Interviewer: What surface of the target does the binder cover?

Designer: A patch of the bacterial 23S rRNA methyltransferase RlmB where charged helix and loop residues surround a tryptophan on a strand. Every structure and effect discussed here is predicted, and none rests on measured binding.

Interviewer: The target sequence is: MSRKRSEVGVSRRREGAQRRPRSGEPLQLRLPQGSRLIEGWNPVLEALRAGRRLQQVWLAADQNKNAATLLELAREIGVPVTEVDRQQLSVLTGGDEHQGVAAAAPPYEYVGVDAILERAAARGEEPFLLLLDHIEDPQNLGSLIRTAECAGVHGVVIPTRRAAGVTPAVGKASAGAIEYMPVARVTNLVQEMERLKERGLWVVGAHMEGERSLFDADLRGPVALVIGAEGRGLSRLVAERCDSRVYVPMWGRINSLNASVAGALLMYEVARSRSRIV

The starting 74-residue minibinder is: MTAQEFLEALAEYAASQLEQSGATGEASEYFREQLERMLYLVDKFRDSDDPEERARLARRVVFAFRYFMRPLRR

Co-folded model of the target and the binder:
């Protein structure tokens, strides 16, 4: 018996027809237990380009005609792609911002800080790290990771407490940059700053009372940037343990920047400084 | 020789090697910044009376010196 009950089922040709509408809505898509959800065109595409071992890609029927690159990458890696209804994706993702595509991936894997330093060494590049102090908003974390990937940062370090982790929301906000940017979690950020100093990094904090304008700083060499929460800035001990503190000059009536914007300015000042070697 | 004298000698040697290297332009500015950082650490070591901090600063100076000398050989 195919388990099908008599299936019960027994005759199928009908309703063709019938099996779908009568008793039910289509079943909800399920994220395999322990998997992380990736949603959106760019995040899924970057996961495929990174060679991630995805368990499943779900693609809306109305996206199939525009999905040639995605389908080719999925085929090369051997990732199953299932055509689904947009409504099923909306239920799975909890909204309508999925752009007709989602995927199931293994849990995000944090790295150790030593792996980040090894990555810099393997590339023959001076270490460039981003450290985050009290960044709790997933949008800011995602934007910072995205910018870090663009700016040539070797890895991002976050504390285990009072910080956003790398969640699906962060992955989406990063436009898939989390697939390329190593992230380390540490229990004590100040302790890790001290270890980085002993590894030869200069630790530079963003601080409104910093002793030097960002634009006058020379940030070349092994460097770790430290960014704090919008408004509050760096915690006192973190600021004290930086080797130097830089401020972003302000000329308007508003006297603070969004944390991810401030981080982007610091990261790109490092990138600009490194590119001046002409 | 004291630890202070040793660290100062490392910084002085690094400075002399930069001068002898003939580095100019952006390369010279890069090495000057690295030397400035090394000198800052030597000064912090001089001004610290905490043995653990002094030990950490000394290790940083030695690391900075080795890092400075590696690319200077190019």
């Amino acid at each position: 018996m195919s388990r099908k009950r008599s299936e019960v089922g027994v005759s199928r040709r009908r309703e063709g027809a019938q099996r779908r509408p009568r008793s039910g809505e289509p079943l909800q898509l399920r994220l395999p237990q322990g998997s992380r959800l990736i949603e959106g065109w760019n995040p899924v595409l970057e996961a495929l380009r990174a060679g991630r071992r995805l368990q499943q890609v779900w693609l809306a029927a109305d996206q199939n005609k525009n999905a040639a690159t995605l389908l080719e990458l999925a085929r090369e890696i051997g990732v199953p792609v299932t055509e689904v209804d947009r409504q099923q994706l909306s239920v799975l993702t909890g909204g309508d911002e999925h752009q007709g595509v989602a995927a199931a991936a293994p849990p995000y894997e944090y790295v150790g800080v030593d792996a980040i330093l090894e990555r810099a060494a393997a590339r023959g590049e001076e270490p460039f790290l981003l450290l985050l102090d009290h960044i709790e908003d997933p949008q800011n974390l995602g934007s910072l990771i995205r910018t870090a990937e663009c700016a040539g940062v070797h890895g991002v370090v976050i504390p285990t407490r009072r910080a956003a982790g790398v969640t699906p929301a962060v992955g989406k906000a990063s436009a898939g940059a989390i697939e390329y940017m190593p992230v380390a979690r540490v229990t004590n950020l100040v302790q890790e700053m001290e270890r980085l100093k002993e590894r030869g990094l200069w630790v530079v904090g963003a601080h409104m009372e910093g002793e030097r304008s960002l634009f006058d700083a020379d940030l070349r060499g092994p460097v770790a940037l430290v960014i704090g929460a919008e408004g509050r800035g760096l915690s006192r001990l973190v600021a004290e343990r930086c080797d130097s503190r830089v401020y972003v000059p302000m000329w308007g009536r508003i006297n603070s920047l969004n944390a991810s914007v401030a981080g982007a300015l610091l990261m790109y000042e490092v990138a600009r400084s490194r590119s001046r070697i002409v | 020789m004291t630890a202070q004298e040793f660290l100062e000698a490392l910084a002085e040697y690094a400075a002399s090697q930069l001068e002898q290297s003939g580095a100019t332009g952006e390369a010279s500015e890069y090495f000057r910044e690295q030397l400035e950082r090394m000198l800052y650490l030597v000064d912090k070591f001089r001004d610290s009376d905490d043995p653990e901090e002094r030990a950490r600063l000394a290790r940083r100076v030695v690391f900075a010196f080795r890092y400075f000398m590696r690319p200077l050989r190019r």

Binder Glu33, on helix 2, rests against target Asp218. Is Glu33Thr predicted to sacrifice binding strength?

Designer: No, predicted strength improves, and this mutant becomes the current lead. Thr33 keeps that contact and adds a hydrogen bond to Asp218. A neutral hydroxyl probably suits an acidic neighbour better than another acid does.

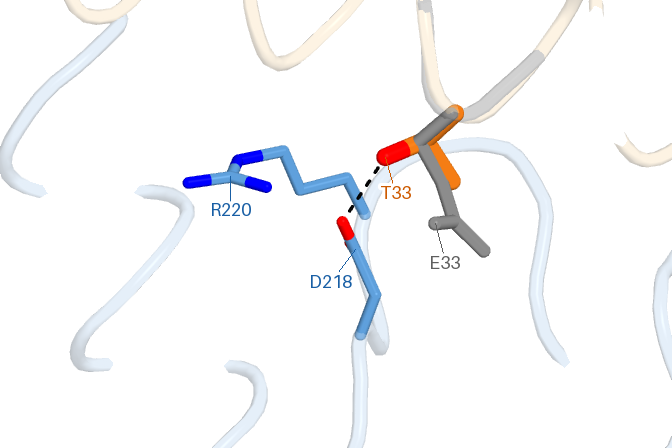
Glu33Thr near target Asp218 and Arg220, with the old side chain gray, the new one orange and target residues blue. Throughout, dashed lines are the polar contacts of just the one model drawn; only those that persist from model to model count as bonds in the text.

Interviewer: Binder Glu29 only grazes target Arg220. Does Glu29Arg favour or disfavour modelled complex formation?

Designer: Neither, so it is set aside. Arg29 forms a salt bridge with target Asp218 but also lies against the positive Arg220, and the effects may cancel.

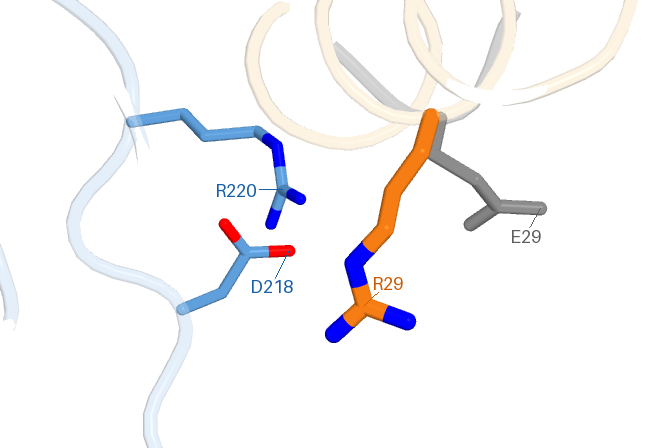
Glu29Arg with target Asp218 and Arg220.

Interviewer: Binder Arg37 lies on target Trp202 and hydrogen-bonds to the backbone of Asp218 and Arg220, while binder Arg56, on helix 3, touches target Glu198. Do Arg37Tyr and Arg56Gln together push predicted affinity up or down?

Designer: Far down, with no reliable placement of the binder. Tyrosine probably cannot reproduce arginine's backbone bonds, but either edit could be responsible.

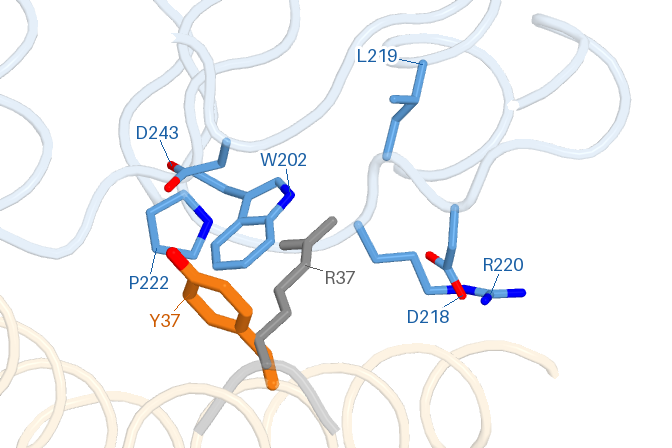
Arg37Tyr laid onto the earlier pose, with target Trp202, Asp218 and Arg220.

Interviewer: Binder Gln34 hydrogen-bonds to the backbone of target Arg220. Does Gln34Trp raise, lower or preserve predicted binding?

Designer: It preserves it, and Gln34 stays. The tryptophan settles on target Gly221 and Pro222, while binder Tyr30 loses its hold on target Glu126 and Arg220. It looks like an even trade.

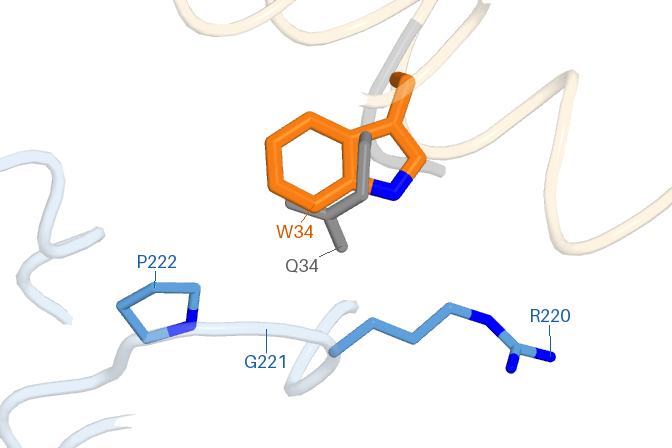
Gln34Trp with target Arg220, Gly221 and Pro222.

Interviewer: In the current lead, binder Glu26 forms a salt bridge with target Arg276, and binder Thr33 bonds to target Asp218. Up, down or flat: predicted binding after Glu26Tyr with Thr33Lys?

Designer: Sharply down, and the binding mode becomes uncertain. Lysine might seem a good match for aspartate, but this pair removes both a salt bridge and threonine's hydrogen bond. I can't divide the blame.

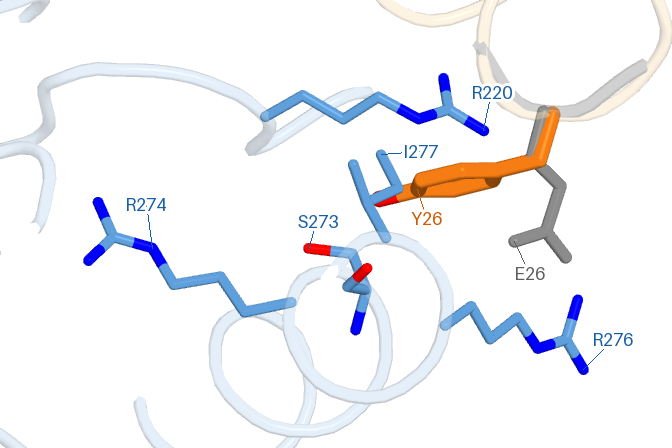
Glu26Tyr laid onto the earlier pose, with target Arg220, Ser273 and Arg276.

Interviewer: Binder Tyr67, on helix 3, contacts target Pro127, Gly200 and Pro222. Does Tyr67Phe cost binding strength in the model?

Designer: No, predicted strength holds, and the current lead stays. Phe67 only brushes target Glu126, which suggests the tyrosine's contacts contribute little.

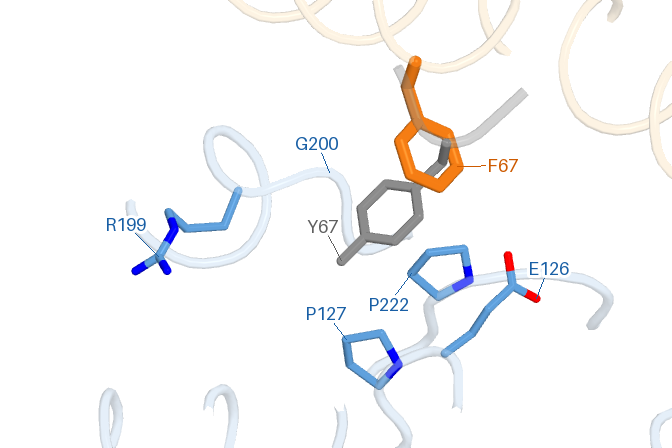
Tyr67Phe with target Glu126, Pro127, Gly200 and Pro222.

Interviewer: Binder Arg60 lies along target Lys197 and Glu198 and forms a salt bridge with Asp243. Is predicted complex formation favoured or disfavoured by Arg60Asn plus Glu26Ile, which replaces the partner of target Arg276?

Designer: Strongly disfavoured; no dependable pose emerges. Neither replacement can form a salt bridge, so lost charge pairing on both helices is a plausible cause.

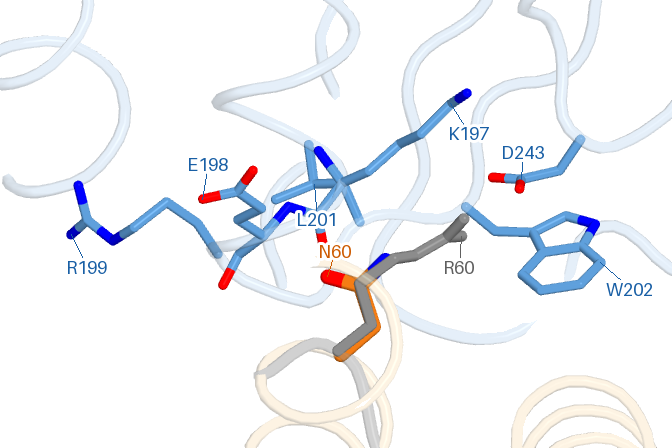
Arg60Asn laid onto the earlier pose, with target Lys197, Glu198 and Asp243.

Interviewer: Binder Arg59 pairs with target Glu198, and binder Phe63 covers target Glu198, Arg199 and Gly200. Which way do Arg59Glu and Phe63Leu move predicted affinity?

Designer: Down, so both are dropped. Leu63 still reaches Arg199 and Gly200, but Glu59 finds no lasting partner. I suspect the charge reversal near Glu198, although the edits aren't separated.

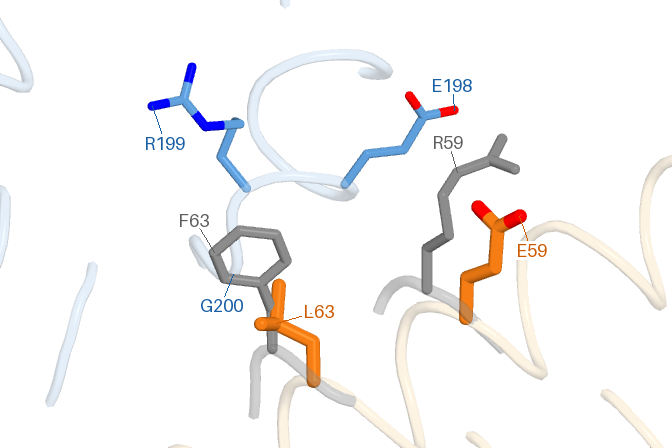
Phe63Leu and Arg59Glu with target Glu198, Arg199 and Gly200.

Interviewer: Arg37Val, on its own, replaces the arginine spanning target Trp202 and the Asp218 and Arg220 backbone. Is predicted binding raised, lowered or preserved?

Designer: Greatly lowered, with no trustworthy pose. Valine is short, and its side chain donates no hydrogen bonds. As with the tyrosine mutant, the likely lesson is that this spot needs arginine's reach and its flat, hydrogen-bonding tip.

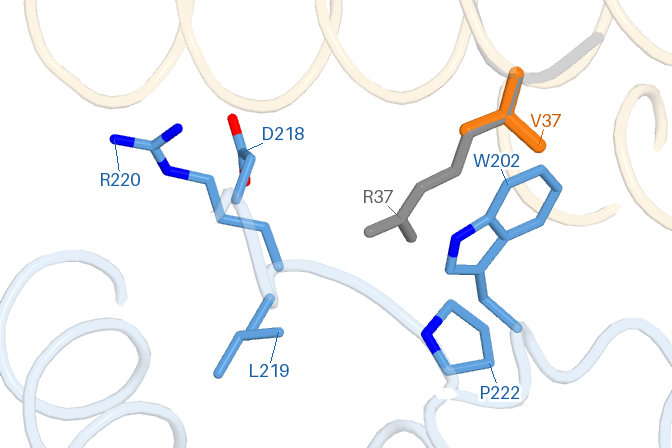
Arg37Val laid onto the earlier pose, with target Trp202, Asp218 and Arg220.

Interviewer: Glu29Arg returns, beside target Arg220, together with Tyr67Gln, which removes the ring from target Pro127, Gly200 and Pro222. Is predicted binding up, down or flat?

Designer: Up, and this mutant becomes the current lead, keeping Thr33. Arg29 lies against Arg220 without bridging to Asp218, binder Thr33 now touches Arg220 too, and Gln67 makes no persistent contact. Glu29Arg alone was neutral, so the gain may come from Gln67 or from the combination. The contacts don't explain it.

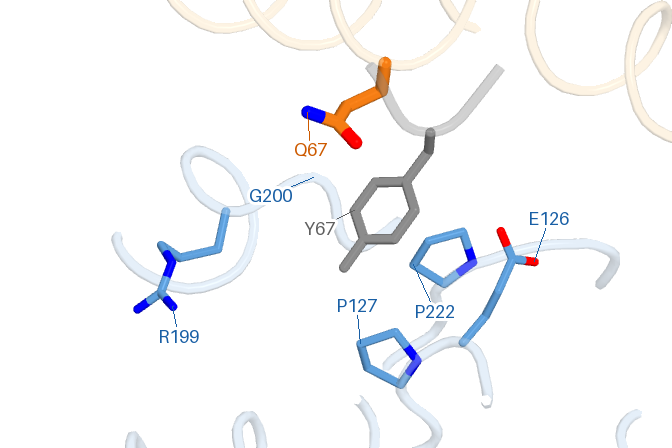
Tyr67Gln with target Glu126, Pro127, Gly200 and Pro222.

Interviewer: Binder Phe6, on helix 1, and Val42, on helix 2, have no regular contact with the target. Do Phe6Leu and Val42Ile sacrifice predicted strength?

Designer: No, it is preserved, and neither is kept. Both new residues also stay off the interface, where such hydrophobic swaps seem tolerated.

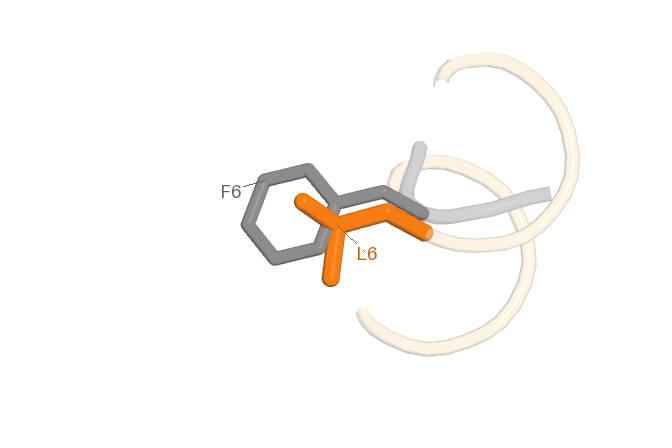
Phe6Leu, with no target residue close enough to draw.

Interviewer: Binder Phe63 now sits on target Arg199 and Gly200, while binder Arg70 has no stable partner. Do Phe63Thr and Arg70Thr favour or disfavour the modelled complex?

Designer: Neither, so the current lead stands. Thr63 only skims the target and Thr70 stays clear, but binder Gln67 gains a hydrogen bond to the backbone of target Arg199. That may compensate; the ring at 63 seems dispensable here.

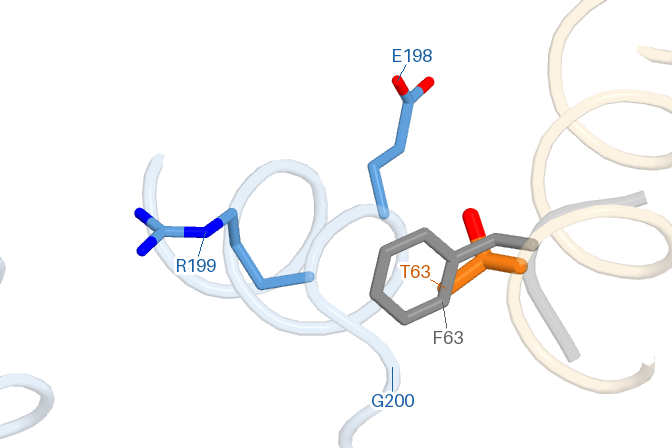
Phe63Thr with target Glu198, Arg199 and Gly200.

Interviewer: Binder Arg56 now lies near a like charge, target Arg241. In your view, does Arg56Phe, with Val42Ile away from the interface, push predicted affinity up or down?

Designer: A long way down, even though Phe56 presses against target Glu194, Lys197 and Glu198. Val42Ile was tolerated in another pairing, so suspicion falls on the phenylalanine. A nonpolar ring probably shields those charges from water without pairing with them.

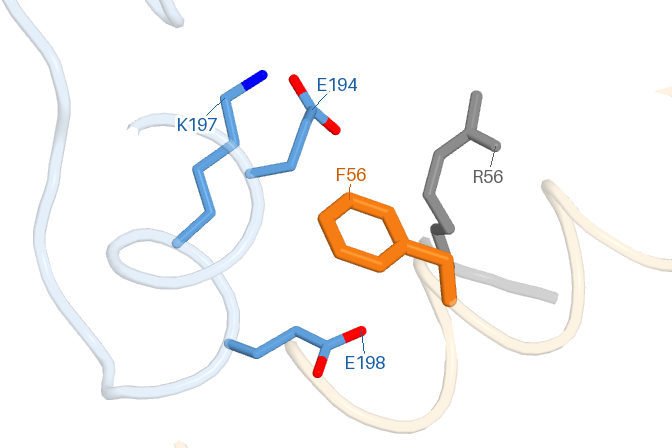
Arg56Phe with target Glu194, Lys197 and Glu198.

Interviewer: Binder Tyr40 leans on target Trp202, and binder Leu72 has no consistent contact. Do Tyr40Phe and Leu72Ile raise, lower or preserve predicted binding?

Designer: They preserve it and aren't carried forward. Phe40 still meets Trp202 and Ile72 stays off the target, suggesting that the hydroxyl at 40 is unnecessary.

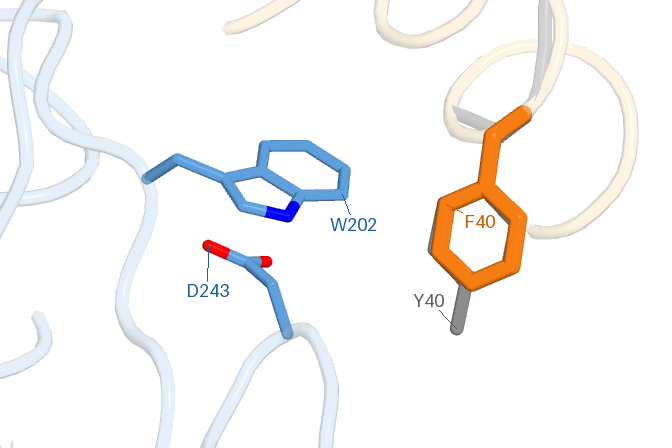
Tyr40Phe with target Trp202 and Asp243.

Interviewer: Phe63Asp replaces the ring over target Arg199 and Gly200. Up, down or flat in the predictions?

Designer: Steeply down. Asp63 scarcely reaches target Glu198, and binder Thr33 and Gln34 lose their contacts with target Arg220. Since a threonine mutant was tolerated, the likely problem is negative charge beside Glu198 rather than the missing ring.

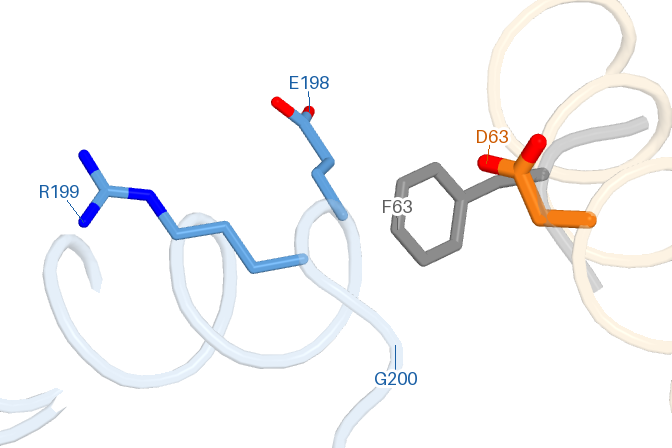
Phe63Asp with target Glu198, Arg199 and Gly200.

Interviewer: Binder Glu26 now forms a salt bridge with target Arg220, which binder Arg29 also touches. Do Glu26Tyr and Arg29Val sacrifice predicted strength?

Designer: Yes, a great deal. Tyr26 contacts Arg220 and hydrogen-bonds to the backbone of target Ser273, but Val29 hardly meets the target. The new contacts apparently don't make up for the old. Every mutant replacing Glu26 fares badly, though each carries another edit.

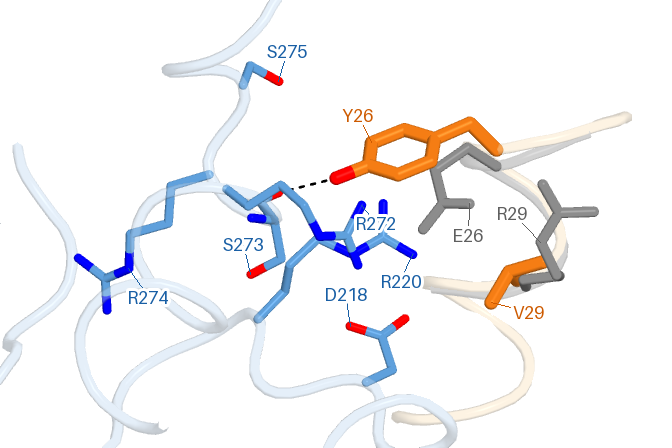
Glu26Tyr and Arg29Val, with the old binder laid onto the new pose, near target Asp218, Arg220 and Ser273.

Interviewer: Which design is best overall?

Designer: The one carrying Glu29Arg, Glu33Thr and Tyr67Gln. It is predicted to bind far better than the start, with a confidently modelled interface.

Its sequence is: MTAQEFLEALAEYAASQLEQSGATGEASRYFRTQLERMLYLVDKFRDSDDPEERARLARRVVFAFRQFMRPLRR

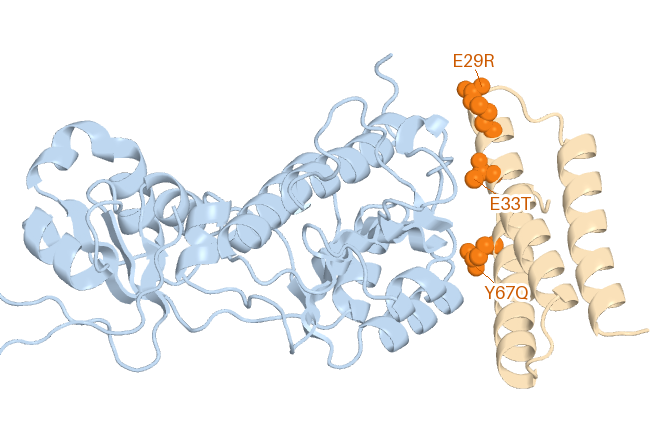
The final complex, with the target pale blue, the binder pale orange and side chains that differ from the start as orange spheres.

Interviewer: What does this target want from a binder?

Designer: On helix 2, the predictions most clearly favour arginine at 37, lying on target Trp202 and bonding to the neighbouring loop backbone. Binder Tyr40 and Leu41 also cover Trp202, and phenylalanine serves at 40 too. They favour threonine at 33 for target Asp218 and, less certainly, an acid at 26 for target Arg220.

On helix 3, they favour keeping binder arginines 56, 59 and 60 along the charged patch, with 59 pairing with target Glu198 and 60 with target Asp243, though none was edited alone. Position 67 needs no ring, and glutamine there helps when combined with Arg29. They argue against shortening Arg37, placing an acid at 63 and, probably, putting an acid at 59 or a nonpolar ring at 56.